The target was a HigA2-like helix-turn-helix domain-containing protein from Pseudomonadota.

Target sequence: MPIRRLPPGAEYDPNRVLDAIIARLRLKNDAALWKLLEVAPPVISKIRHATLPIGATLLIRMHEESDFSISELRALMIRKGSEAEMTLAE

Starting nanobody binder, numbered sequentially along the chain: QVQLVESGGGSVQAGGSLRLSCAASGNTDSIAIMGWFRQAPGKEREGVAALRTQIGRTYYADSVKGRFTVSLDNAKNTVYLQMNSLKPEDTALYYCAAELEGISLRSFLKSDDLYWGQGTQVTVSA

All structures and changes in binding described here were predicted by computation, not measured.

## Trial 1

Binding was assessed for a nanobody carrying Ile55 to His and Ser104 to Arg; it was predicted to bind less strongly than the starting design. In CDR2, Ile55 had packed against target Arg24, Leu25 and Ser66, while Ser104 in CDR3 had hydrogen-bonded to target Glu38. The variant could not be placed reliably, so its contacts were unknown. Neither swap was kept.

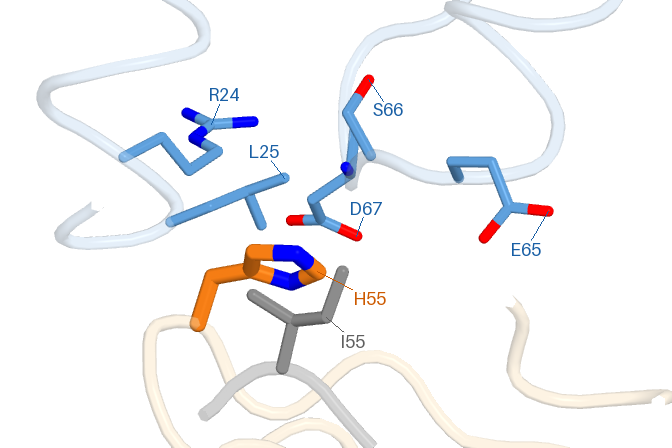
Ile55 to His near target Arg24, Leu25 and Ser66, with the old side chain gray, the new one orange and target residues blue. In every panel, a dashed line is a polar contact in that particular model; the description keeps to bonds found in a majority of the models.

## Trial 2

The prediction for Ala32 to Asn with Gln54 to Ala was a large gain in binding. In CDR1, Ala32 had made no steady contact, whereas the Asn amide hydrogen-bonded to the backbone of target Leu25. In CDR2, Ala54 packed against target Leu25 and Arg26 as Gln had, suggesting that a methyl group sufficed. Binder Arg52 and Gly102 lost hydrogen bonds to the backbone of target Glu65 and Leu36, respectively. Both swaps were carried forward, their separate contributions unknown.

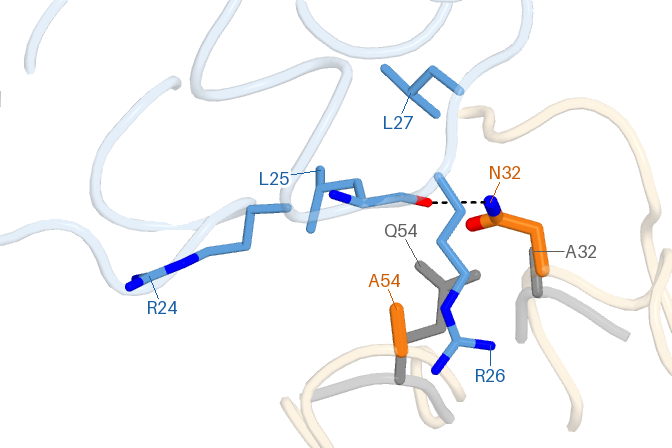
Gln54 to Ala and Ala32 to Asn beside target Leu25, Arg26 and Leu27.

## Trial 3

Once the binder acquired Thr53 to Val and Ile103 to Leu, the complex was predicted to be more stable. Val53 in CDR2 gave up Thr's faint contact with target Arg26, and Leu103 in CDR3 only grazed target Lys35 and Leu36, like Ile before it. Binder Asn32 lost its new hydrogen bond. The contacts did not explain the gain, but both swaps were kept.

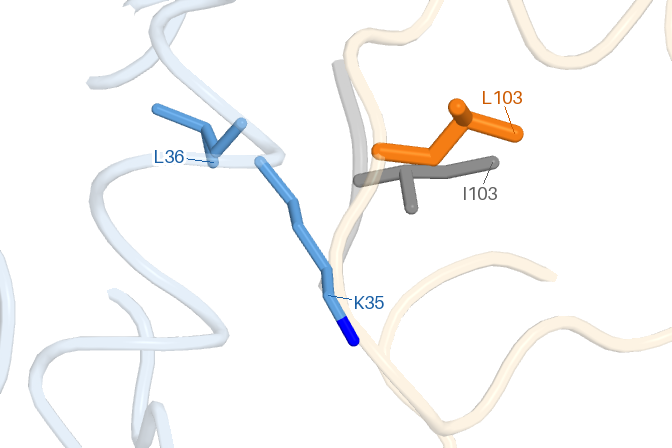
Ile103 to Leu beside target Lys35 and Leu36.

## Trial 4

Next to the best design so far, the variant with Ala54 to Ser and Arg57 to Lys was predicted to bind worse. Lys57 in CDR2 preserved Arg's contacts, including a hydrogen bond to the backbone of target Glu64 and a salt bridge with target Asp67. The more polar Ser54 still packed against target Leu25 but no longer against Arg26, a possible cause of the loss. The pair was dropped.

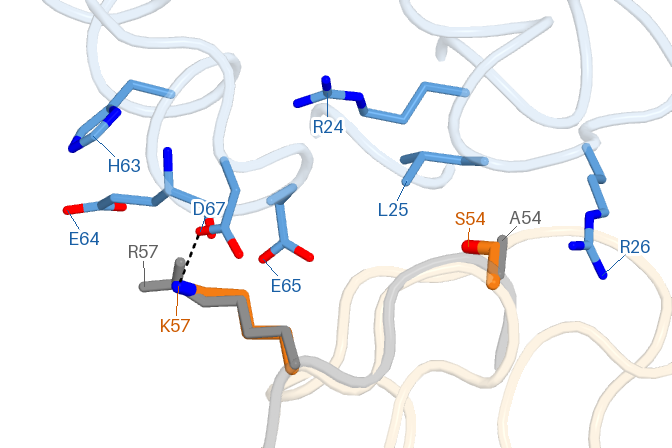
Arg57 to Lys and Ala54 to Ser with target Leu25, Arg26, Glu64 and Asp67.

## Trial 5

A variant with Glu99 to Gly and Lys110 to Arg, both in CDR3, was predicted to bind far less strongly than the best design so far. Neither original residue had steadily touched the target, nor did Gly99. Arg110 formed a salt bridge with target Glu38, and the two backbone hydrogen bonds lost in trial 2 returned. However, binder Arg52 stopped packing against target Leu25, and binder Ile55 against target Ser66 and Asp67. This packing may have mattered more, or glycine may have loosened the loop. Both swaps were discarded.

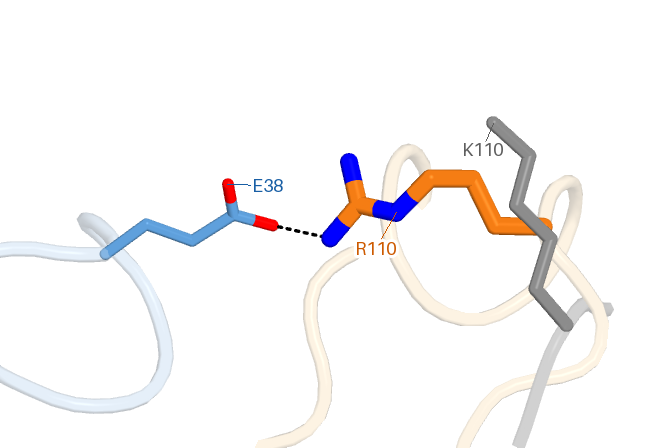
Lys110 to Arg beside target Glu38.

## Trial 6

For Asn32 to Ser with Arg106 to Ile, the computed result was a large loss of binding. Ser32 lacked Asn's light contacts with target Arg26 and Leu27. In CDR3, Ile106 removed a positive charge from beside target Arg61 and packed against target Glu64 and Glu65. Yet the binder shifted: its Arg52 lost the salt bridge with target Glu65, and its Arg52 and Ala54 stopped packing against target Leu25. New contacts elsewhere apparently did not compensate, and neither swap was retained.

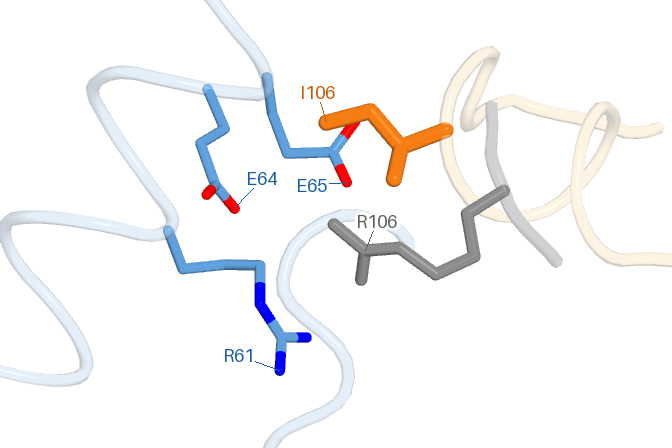
Arg106 to Ile near target Arg61, Glu64 and Glu65.

## Trial 7

With Leu103 to Asn and Leu105 to Ile in CDR3, the complex was expected to be less stable. Position 103 still only brushed target Lys35 and Leu36, and Ile105 kept the hydrogen bond from its backbone to target Glu65, which needs no particular side chain. Binder Ser104 gained packing against target Glu38, while binder Arg57 lost packing against target Glu64. These small changes offered no clear explanation. The swaps were set aside.

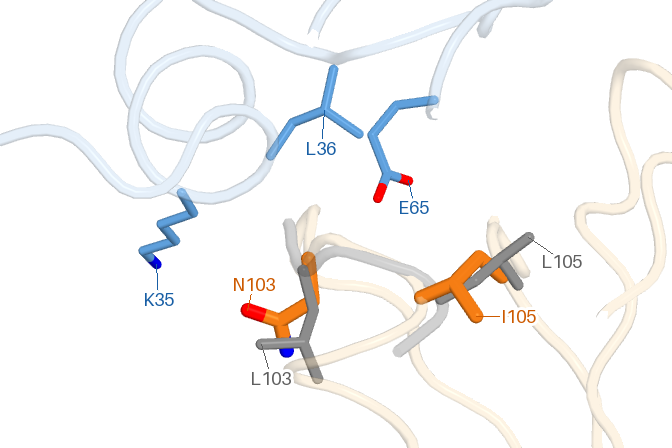
Leu103 to Asn and Leu105 to Ile with target Lys35, Leu36 and Glu65.

## Trial 8

Compared with the best design so far, the variant with Arg52 to Val and Leu105 to Tyr was predicted to bind far worse. In CDR2, Arg52 had packed against target Leu25 and formed a salt bridge with target Glu65, which the Leu105 backbone also engaged. No dependable pose emerged. Val cannot form that salt bridge, though the bulkier Tyr may also have interfered. Neither swap was kept.

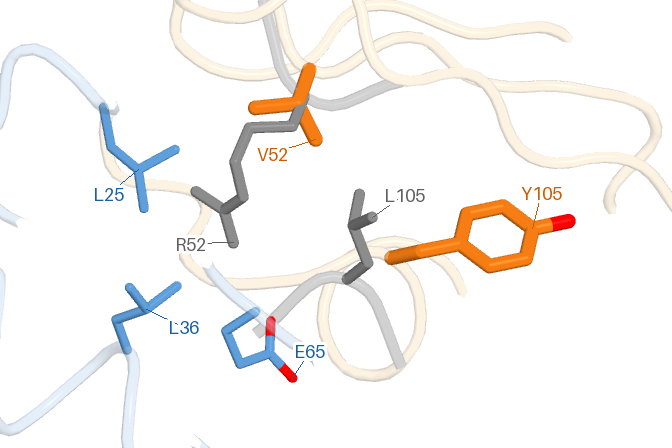
Arg52 to Val and Leu105 to Tyr near target Leu25, Leu36 and Glu65.

## Trial 9

Binding was assessed for Arg57 to Lys with Asp112 to Ser; the variant was predicted to bind more strongly than the best design so far. Lys57 kept the packing against target Glu64 and Asp67 and the salt bridge with Asp67, but lost the hydrogen bond to the Glu64 backbone. Position 112 in CDR3 made no steady contact before or after. Removing its negative charge might have suited the acidic target patch, though the contacts did not show this. Both swaps were carried forward, and Lys57's presence here made Ser54 the likelier liability in trial 4.

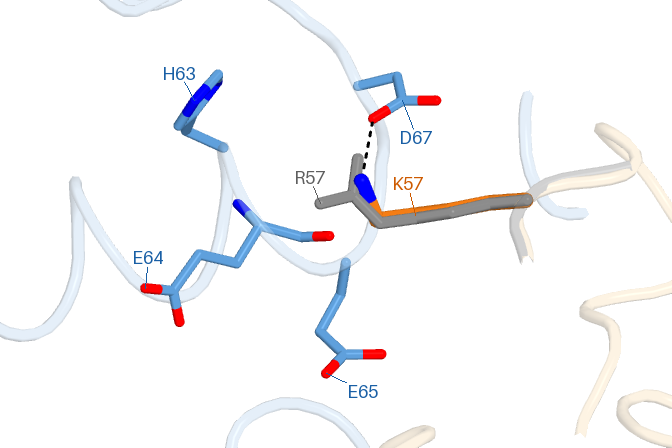
Arg57 to Lys beside target Glu64, Glu65 and Asp67.

## Trial 10

The prediction for Gly102 to Ile with Ser104 to Asn was a large loss of binding. In CDR3, Ile102 packed against target Ala32, Lys35 and Leu36, which Gly had only skimmed. Asn104 kept Ser's hydrogen bond to target Glu38 and its packing against target Glu65. The contacts did not account for the loss, although larger side chains may have strained the loop. The pair was rejected.

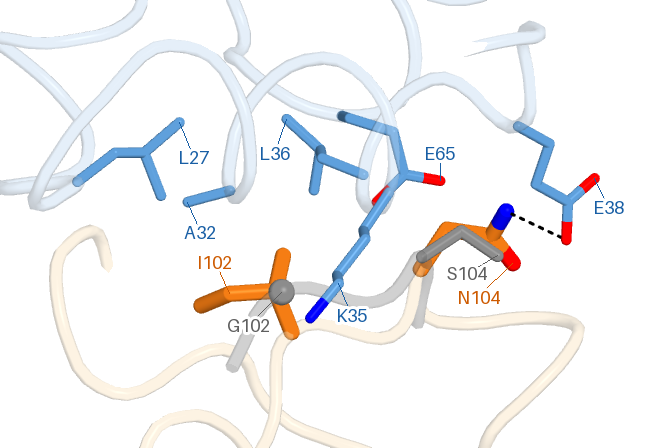
Ser104 to Asn and Gly102 to Ile with target Ala32, Lys35, Leu36, Glu38 and Glu65.

## Trial 11

When the binder took on Ser30 to Val and Val53 to Gln, the modelled complex was less stable. Position 30 in CDR1 made only glancing contact with target Lys28 before and after, as did position 53 with target Arg26. These unchanged peripheral contacts left the loss unexplained, and both swaps were dropped.

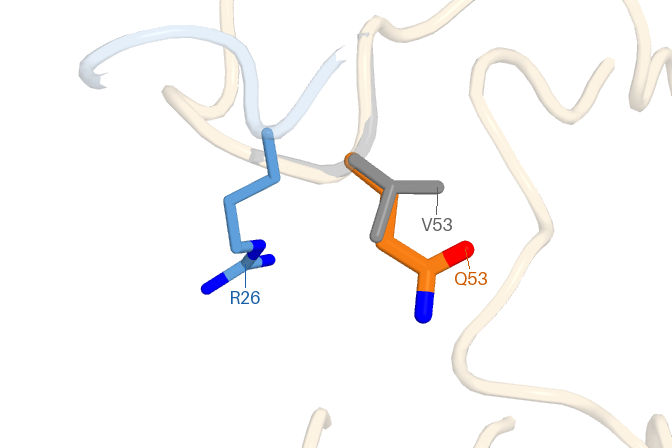
Val53 to Gln beside target Arg26.

## Trial 12

Next to the best design so far, the variant with Ala54 to Tyr and Lys57 to Arg was predicted to bind worse. Tyr54 packed against target Leu25 and Arg26, reaching no new partner despite its size. Arg57 regained the hydrogen bond to the target Glu64 backbone and kept the salt bridge with target Asp67, but stopped packing against it. Binder Asn32 recovered its hydrogen bond to target Leu25. The added bonds brought no net benefit, and neither swap was kept.

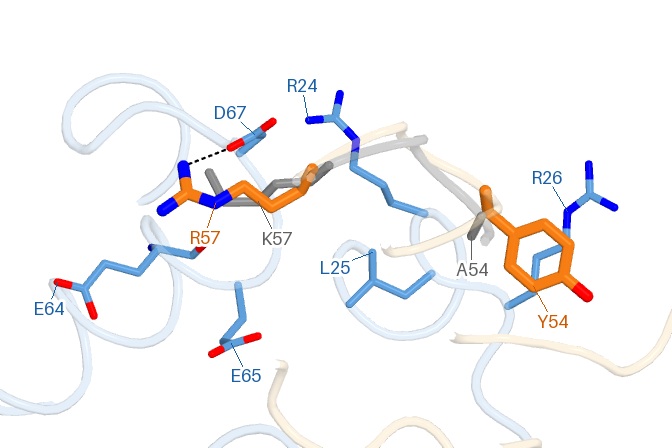
Lys57 to Arg and Ala54 to Tyr with target Leu25, Arg26, Glu64 and Asp67.

## Trial 13

A variant carrying Arg52 to Ile and Lys57 to Tyr was predicted to bind far less strongly than the best design so far. The original residues had formed salt bridges with target Glu65 and Asp67, respectively. The variant had no trustworthy pose, plausibly because neutral side chains could not pair with these acids. Both swaps were discarded.

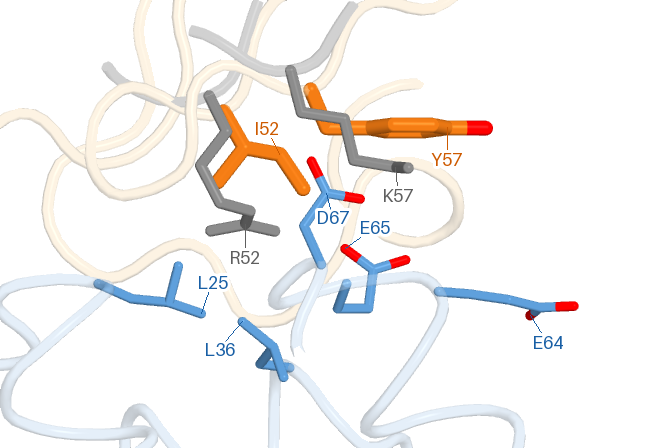
Lys57 to Tyr and Arg52 to Ile, laid onto the earlier design's pose, near target Leu25, Glu65 and Asp67.

## Trial 14

For Arg52 to Lys with Ser104 to Thr, the computed result was a large loss of binding. Arg52 and Ser104 had both contacted target Glu65, and the variant's placement was uncertain. Although Lys kept the charge and Thr the hydroxyl, the site may have required Arg's broad guanidinium group, Ser's small size, or both. The swaps were not retained.

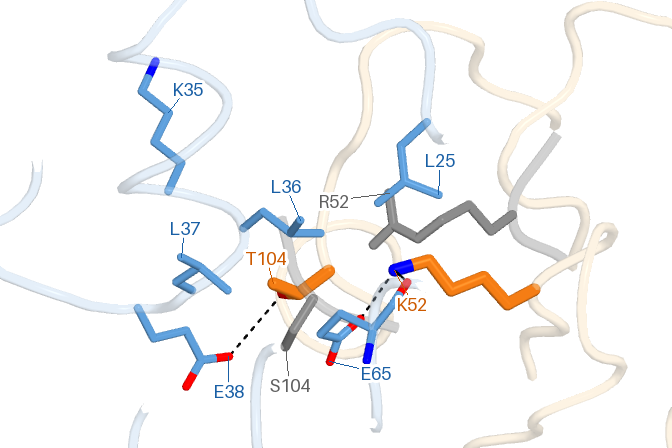
Ser104 to Thr and Arg52 to Lys near target Leu25, Glu38 and Glu65.

## Trial 15

With Val53 to Glu and Ser104 to Arg, the complex was predicted to be far less stable. Glu53, like Val, hardly reached target Arg26. Arg104 replaced Ser's hydrogen bond with salt bridges to target Glu38, Glu64 and Glu65, but lay against the like-charged target Arg61. Binder Glu101 also gained a salt bridge with target Lys35. Repulsion or crowding may have outweighed these gains, though Glu53 could have contributed. The pair was dropped.

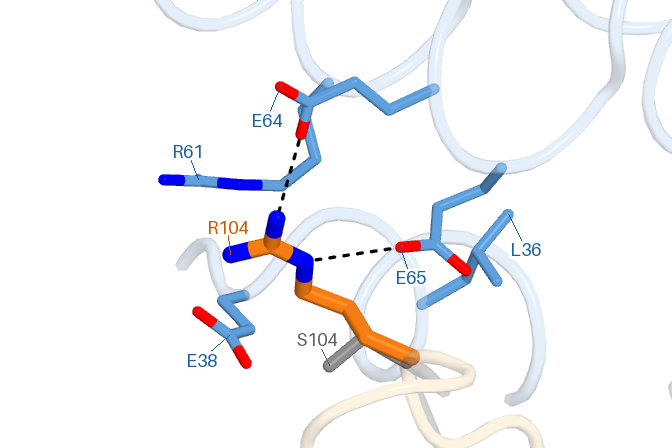
Ser104 to Arg among target Glu38, Arg61, Glu64 and Glu65.

## Trial 16

Relative to the best design so far, the variant with Ile55 to Trp and Ser107 to His was predicted to bind far worse. Ile55 had nestled against target Arg24, Leu25, Ser66 and Asp67, and Ser107 in CDR3 had hydrogen-bonded to target Glu38. No convincing pose was found, perhaps because one or both rings were too bulky. Neither swap was kept.

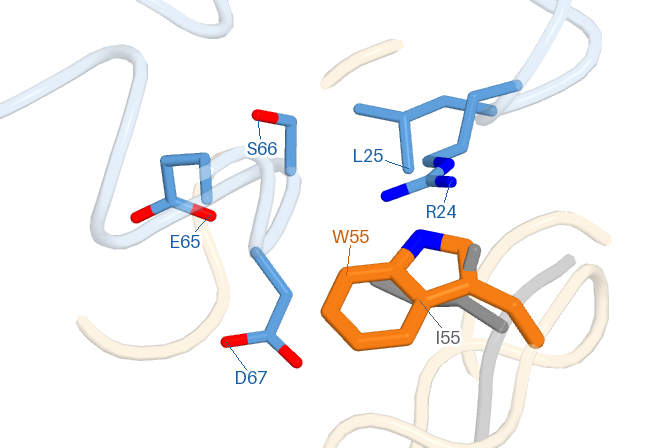
Ile55 to Trp near target Arg24, Leu25, Ser66 and Asp67.

## Final design and target preferences

The overall best design came from trial 9 and carried Ala32 to Asn, Thr53 to Val, Gln54 to Ala, Arg57 to Lys, Ile103 to Leu and Asp112 to Ser. It was predicted to bind far better than the starting design, with a confidently modelled interface.

Final sequence: QVQLVESGGGSVQAGGSLRLSCAASGNTDSINIMGWFRQAPGKEREGVAALRVAIGKTYYADSVKGRFTVSLDNAKNTVYLQMNSLKPEDTALYYCAAELEGLSLRSFLKSSDLYWGQGTQVTVSA

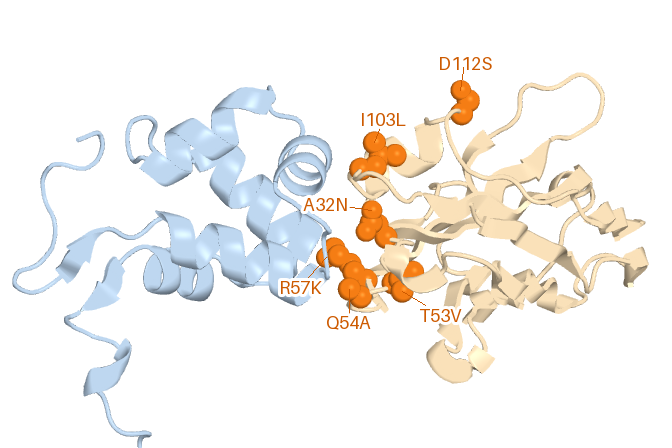
The whole final complex, with the target pale blue, the binder pale orange and side chains that differ from the start as orange spheres.

Because swaps came in pairs, preferences at single positions remained inferences. In the binder's CDR2, the predictions favored Arg52 between target Leu25 and Glu65, a small nonpolar Ala54 against target Leu25 and Arg26, an aliphatic Ile55 against target Arg24, Leu25, Ser66 and Asp67, and a positive residue at 57, Lys in the best design, paired with target Asp67. In CDR3, they favored small hydroxyl side chains, Ser104 and Ser107, hydrogen-bonded to target Glu38, with the Leu105 backbone bonded to target Glu65.

The predictions disfavored every variant that replaced binder Arg52, even with Lys, enlarged Ser104 or Gly102, or put a ring at 54, 55, 57, 105 or 107. Extra salt bridges and hydrogen bonds were no assurance of stronger predicted binding; the favored designs kept compact packing around target Leu25 and the existing polar contacts with target Glu38, Glu65 and Asp67.